# Side-chain swaps in a minibinder against FtsE

A protein surface that mixes oily and charged side chains poses a chemical problem: a binder must displace water from the oily parts without stranding charges that water had kept stable. This site on FtsE, a bacterial ATP-binding protein involved in cell division, is such a surface, and a 74-residue minibinder faced it with its second and third helices. All structures and outcomes here were computed from a structural model, so they are plausible but unverified.

Target sequence: MDNLPVLVLKSISKKYQHANEEIEVFKKIDLEVYPGDLIAIVGPSGVGKTTLLNLMGTLDQPTNGEVYFLGKKIDYKQEEHILETRKRIGFVFQLHHLLPEFTVLENVILPGLIANLTIEECMQRAEVLLQKLRIFHRKHHKPSSLSGGERQRAAIARALFLNPVLVLADEPTGNLDPASAEEVIDAFLTLNQDFNTAVVMVTHNWDLAKRMKKIFLLKNGFLVKWEKETLK

Starting binder, the initial running best: RMKEFKELIDKLEKLEKEFKEIGDKENEAAVMIFKMDFEYLYLKNKDKGEVNEDLFKMAQEAVKKLEEILEEKR

Predicted complex (target, then binder):
């Protein structure tokens, strides 16, 4: 019965300054993310989806409220705590984030090299991930020679290399044609099923959101759980 | 040396801000992810006092390439 949440947002508010005005992005956000969760957060452009994802990933801090990761309250004053937390989180952004001068393989294994894994361990893990994501044949290519879908799948492989407990995805198919988008979504579904990784995806695309197990609406500074019966 | 490594991380932070200012979301995201990776490397090696020379050279190369990309976009 050890159903510990991976991430808890407790009464999160967020404000920032713009042109001598204080803009309130979030009034009160509460969310619990459990292992194996597959969550979509839906809202229009500009509503704060990226800001929320950044708070969940400790890339930004809340104005008020608390963030807990694996049961431990995030202490934004302790840089080491933040860095260790981020290593347990995989990030996937709408635009690929591969270093253009490195091959797919070099991009994907970099987190492992940084974590002081041996080259042999890195190559073995990379082979499994690249095969699962159907881009192994591209391992020696640079990002410029890949399709958008291939680049995004390579970015997913990199994000997963250290077997994170949580993956945060910001509009991960937003620049892809439908076939490529389907491949990327299938990759997330497979990883959620195979590794029990919690996945949180922010998107404006309802067709994508309906592929998830839990859906929330980000609206007027609040996060509201959306039930399937309201899909009708 | 660890001081030089920390200086590379500071450069990555500056690059992230500059790419954001010019609206280059792709390279802003790349720099942010790369910065997080090397911040972790710094954390894991500061107690040893020793830095993997190959990884340090990768960091220098990446920063140099990102600086070149920024200059091309101005």

## Step 1: F38L and L41Y

F38L and L41Y together improved predicted binding. On binder helix 2, the smaller L38 largely withdrew from target I114, while Y41 still lay against it, and binder N45 gained a hydrogen bond to target N116. Neither swap could be credited alone, and both entered the running best.

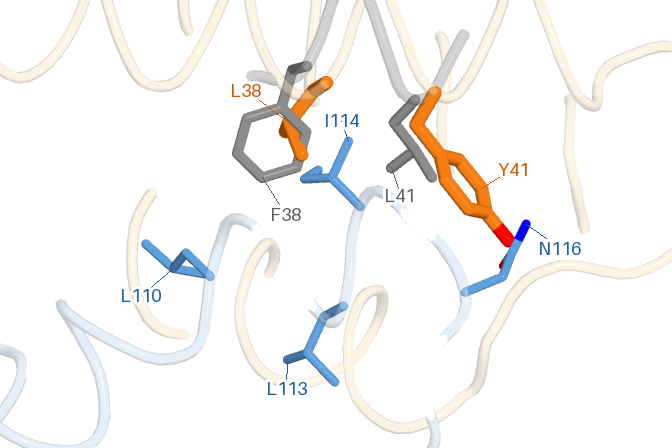
F38L and L41Y, with old side chains in gray, new ones in orange, and target L110, L113, I114 and N116 in blue. The close-ups each come from a single predicted structure, whose polar contacts are dashed; a bond that most other predictions lack is treated as absent in the text.

## Step 2: A29S, D37E, L55P and A62Q

When A29S, D37E, L55P and A62Q were modeled, the complex was destabilized. S29 traded target H97 for F93, E37 added target P111, and Q62 added target L99. On helix 3, P55 gave up most of leucine's packing against target L113 and I114. Proline also disrupts helices, making it a plausible culprit in this discarded set.

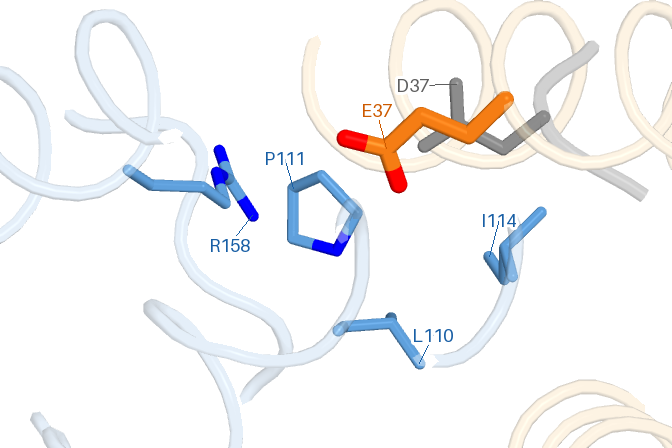
D37E beside target L110, P111, I114 and R158.

## Step 3: I33F

The predicted grip of the I33F variant tightened. From the middle of helix 2, isoleucine had reached target F93 and H97, and phenylalanine extended that reach to L59 and F91. Its flat ring probably filled this largely aromatic pocket more completely. The swap was kept.

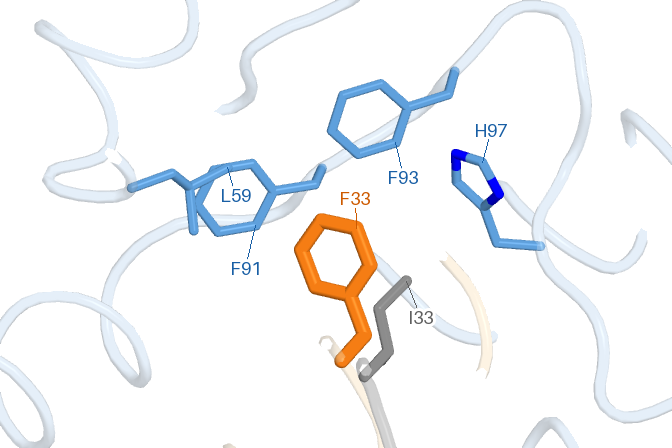
I33F among target L59, F91, F93 and H97.

## Step 4: N27M, F33W, D37I and L43K

With N27M, F33W, D37I and L43K, the binder's modeled hold loosened. W33, perhaps too bulky, left target L59, F91 and F93, while I37 forfeited aspartate's salt bridge to target K87. M27 settled against target P100 and K43 paired with target E79, apparently without making up the loss. None was retained.

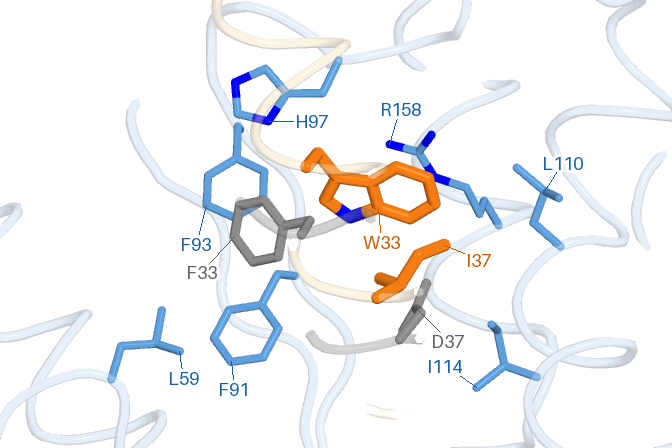
F33W and D37I with target L59, F91, F93, H97, L110, I114 and R158.

## Step 5: D37L and L55P

Adopting D37L and L55P was predicted to leave the target held far more weakly. The binder could not be placed reliably, so there were no new contacts to interpret. Removing the charge that paired with target K87 while straining helix 3 was a possible cause. The running best stood.

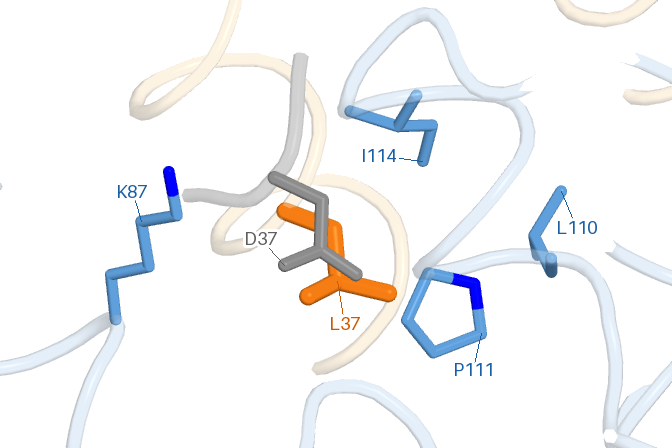
D37L with target K87, L110, P111 and I114.

## Step 6: A62Y

When A62Y was introduced into the running best, computed binding held about steady. This helix 3 position had touched target F102, and tyrosine also reached L99. Elsewhere, binder E26 lost its hydrogen bond to target H96, so gains and losses may have canceled. Alanine stayed.

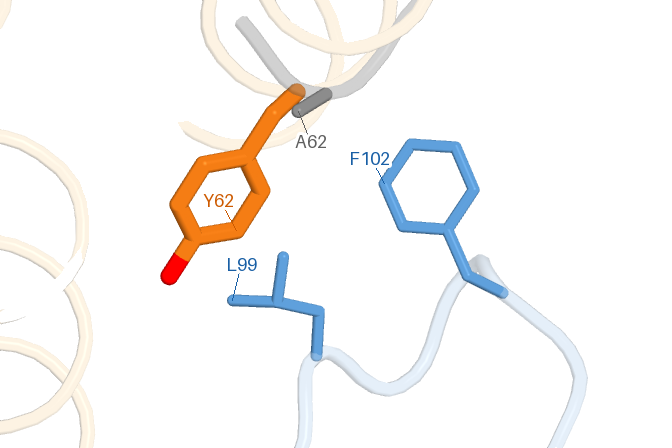
A62Y beside target L99 and F102.

## Step 7: E26D, F33P, Y40F and E61K

E26D, F33P, Y40F and E61K weakened predicted binding and were dropped. P33 all but vacated the aromatic pocket, D26 lost the hydrogen bond to target H96, and F40 lost contact with target I114. K61 gained a salt bridge to target E106, but any benefit was hidden within the group.

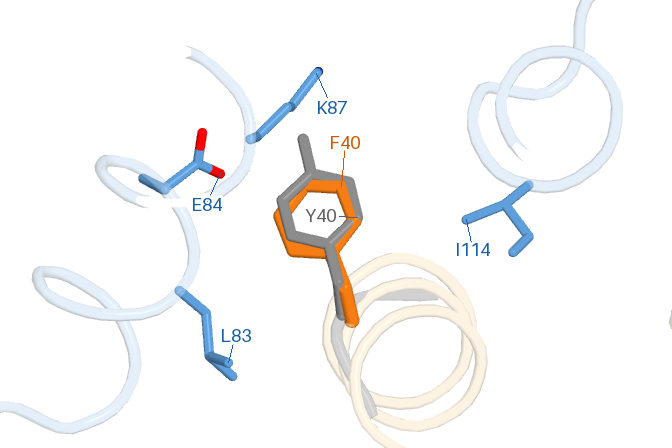
Y40F against target L83, E84, K87 and I114.

## Step 8: L38Y and I69Y

Modeling L38Y and I69Y gave a less stable complex. Y38 pressed against target L110 and I114, whereas Y69 on helix 3 lost isoleucine's glancing contact with target P100. Binder F33 also parted from target H97, hinting that the extra bulk shifted the fit. Neither swap was kept.

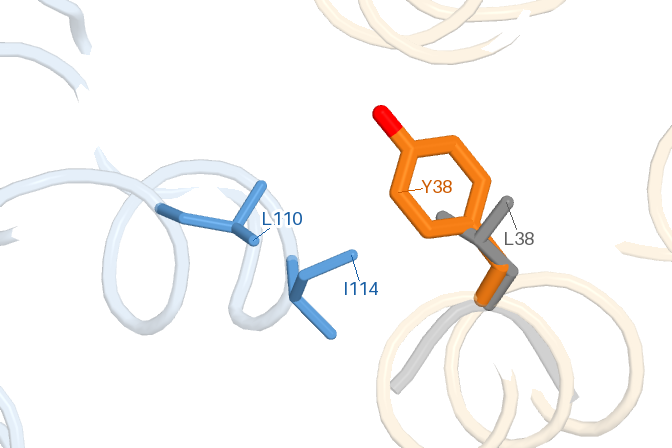
L38Y next to target L110 and I114.

## Step 9: E61R

The E61R variant's predicted grip tightened greatly. On helix 3, glutamate had only grazed target F102, but arginine formed salt bridges with target E101 and E106. Reversing the charge probably turned a poor neighbor for these acids into a partner for both. R61 joined the running best.

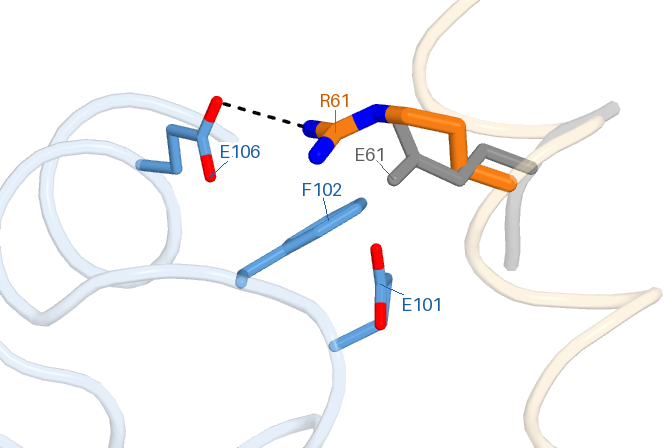
E61R with target E101, F102 and E106.

## Step 10: L55R

With L55R, the computed hold loosened sharply, so leucine stayed. Arginine still touched target L113 and hydrogen-bonded to the backbone of L113 and L117, but it lost I114. The bond from binder N45 to target N116 also disappeared. The new bonds probably could not repay the cost of putting a charge on an oily patch.

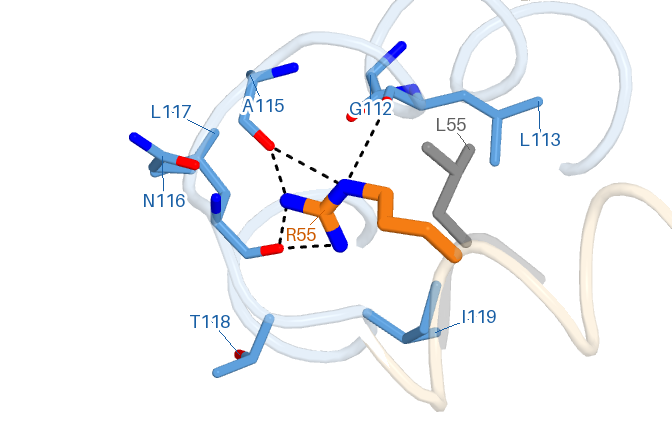
L55R near target L113, N116, L117 and I119, with the old binder laid onto the new pose.

## Step 11: L55P

With L55P adopted alone, the target was expected to be held much more weakly. Proline touched target I114 but lost L113, and it lacks the backbone hydrogen-bond donor that a helix relies on. This rejected swap strengthened the suspicion that P55 had contributed to the declines in steps 2 and 5.

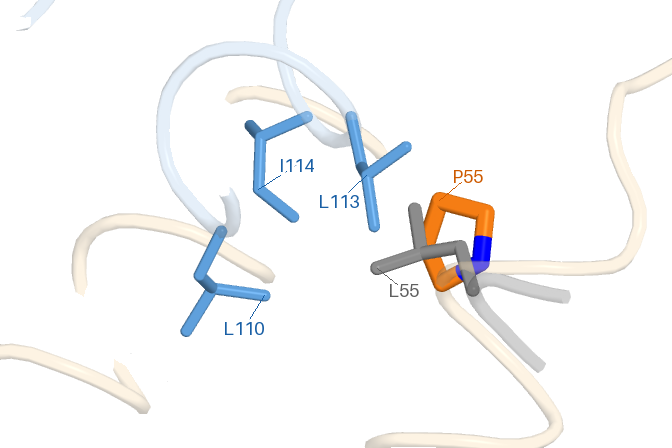
L55P beside target L110, L113 and I114.

## Step 12: E26I, A30E, M58R and R61V

When E26I, A30E, M58R and R61V were introduced, predicted binding declined steeply. V61 surrendered the salt bridges to target E101 and E106, and I26 lost the hydrogen bond to target H96. New bridges from E30 to target R158 and from R58 to target E106 did not rescue the set, which was discarded. Losing R61 was a likely contributor.

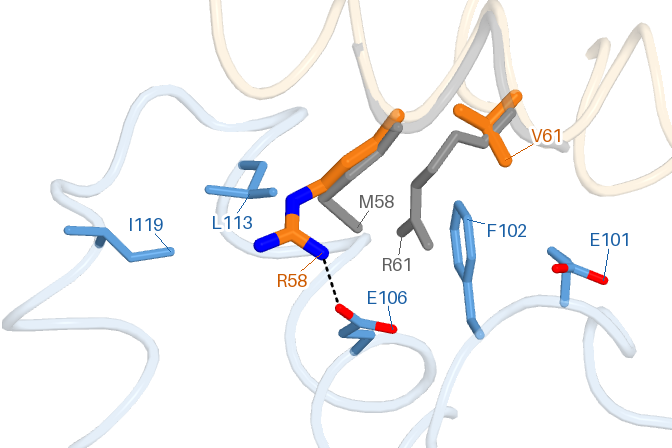
M58R and R61V with target E101, F102, E106, L113 and I119.

## Step 13: A30Y, F33Y, A62Y and L66V

A30Y, F33Y, A62Y and L66V weakened modeled binding and were set aside. Y30 and Y62 spread further over the target loop around L99, but V66 let go of target P100 and Y33 made no lasting contact. The aromatic pocket may have tolerated a hydroxyl poorly, although F33Y was not tested alone.

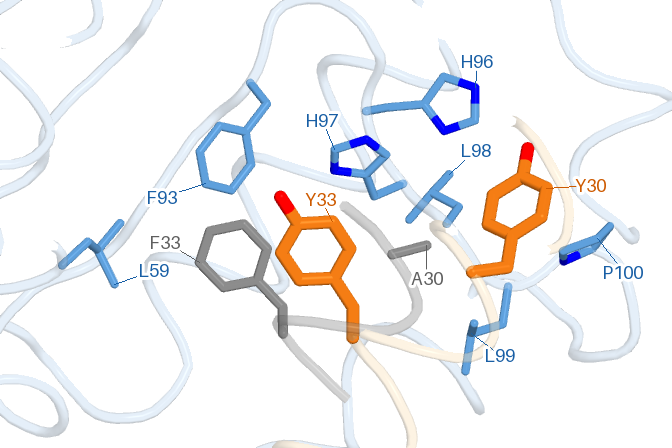
A30Y and F33Y with target L59, F93 and the loop from H96 to P100.

## Step 14: Y41S

When Y41S was modeled, the complex lost stability. Both side chains touched target I114, so the contacts did not explain the result. Serine may simply have covered less of that oily surface. Tyrosine remained.

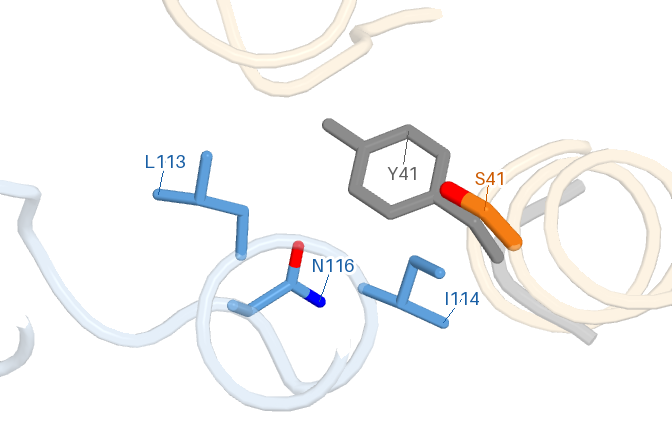
Y41S near target L113, I114 and N116.

## Step 15: Y40L and R61D

The variant carrying Y40L and R61D had a much looser predicted grip and was rejected. L40 kept target L83 and K87 but lost E84 and I114. D61 replaced arginine's salt bridges with a negative charge near target E101. Repulsion there would agree with step 9, though the two swaps' shares were unknown.

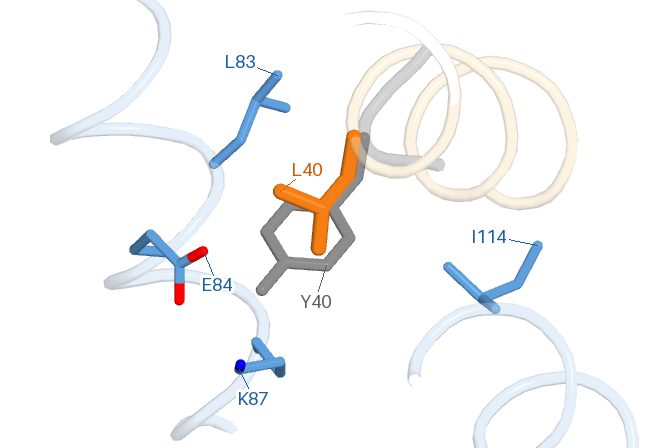
Y40L against target L83, E84, K87 and I114.

## Step 16: K25E, A29F, M36R and D54I

With K25E, A29F, M36R and D54I, the modeled hold was essentially unchanged. E25 stayed peripheral, while F29 and I54 kept their positions' target partners, H97 and I119. R36 exchanged packing against target L59 and R86 for a positive charge near R86. That looked unfavorable, and the contacts did not clearly show what offset it. The running best stood.

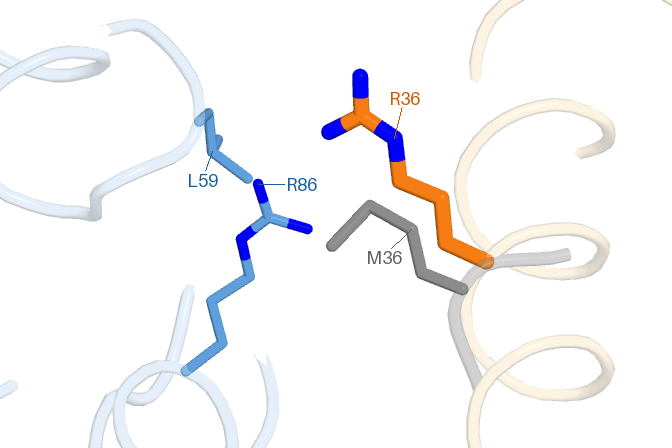
M36R beside target L59 and R86.

## Step 17: A29L, A30I, D54I and A59S

Adopting A29L, A30I, D54I and A59S was predicted to leave the target held more tightly, and all were kept. On helix 2, both alanines had touched only target H97; L29 added target F93, and I30 added target L99 and P100. On helix 3, I54 stayed against target I119, and S59, like the alanine before it, had no steady partner. Fuller packing by L29 and I30 was a reasonable explanation, but no variant isolated it.

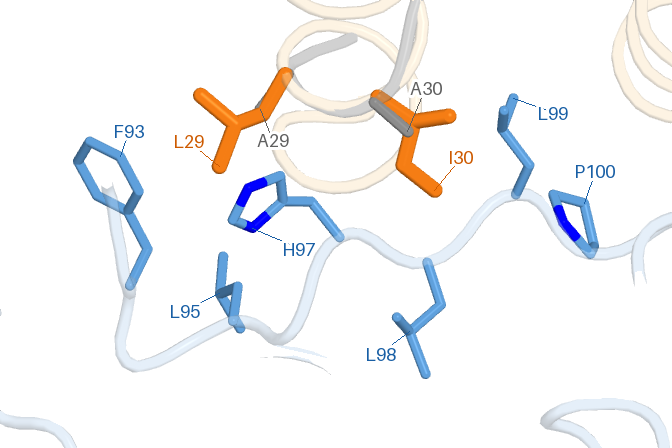
A29L and A30I with target F93, L95, H97, L98, L99 and P100.

## The resulting design

The best design overall carried A29L, A30I, I33F, F38L, L41Y, D54I, A59S and E61R, and its predicted binding ranked far above that of the start.

Final sequence: RMKEFKELIDKLEKLEKEFKEIGDKENELIVMFFKMDLEYYYLKNKDKGEVNEILFKMSQRAVKKLEEILEEKR

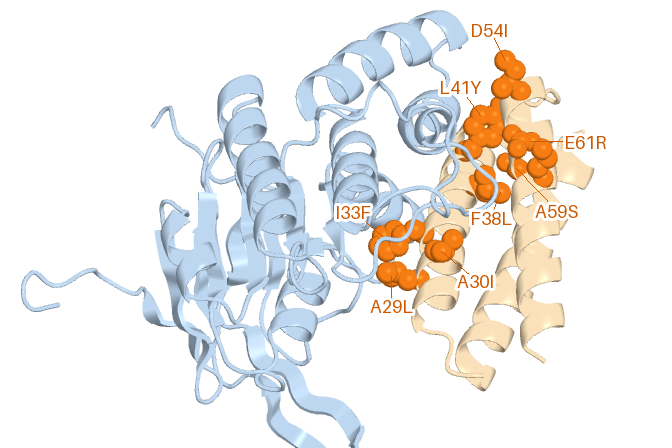
The whole final complex, with the target in pale blue, the binder in pale orange, and side chains that differ from the start as orange spheres.

## What FtsE wants from a binder

On binder helix 2, the predictions favored phenylalanine at 33 for the pocket of target L59, F91, F93 and H97, and tyrosine over serine at 41, against target I114. With support only from grouped swaps, they also favored larger aliphatic side chains at 29 and 30, leucine at 38, aspartate at 37 opposite target K87, and tyrosine at 40 across target L83, E84, K87 and I114.

On binder helix 3, they favored arginine at 61, bridging target E101 and E106, and leucine at 55, covering target L113 and I114.

They argued most clearly against proline or arginine at binder position 55 and an acid at 61. Sets that put tryptophan, tyrosine or proline at 33, or replaced aspartate at 37, also fared worse. Extra contacts alone did not ensure tighter predicted binding, especially when they came at the expense of the aromatic pocket, the oily patch or the established salt bridges.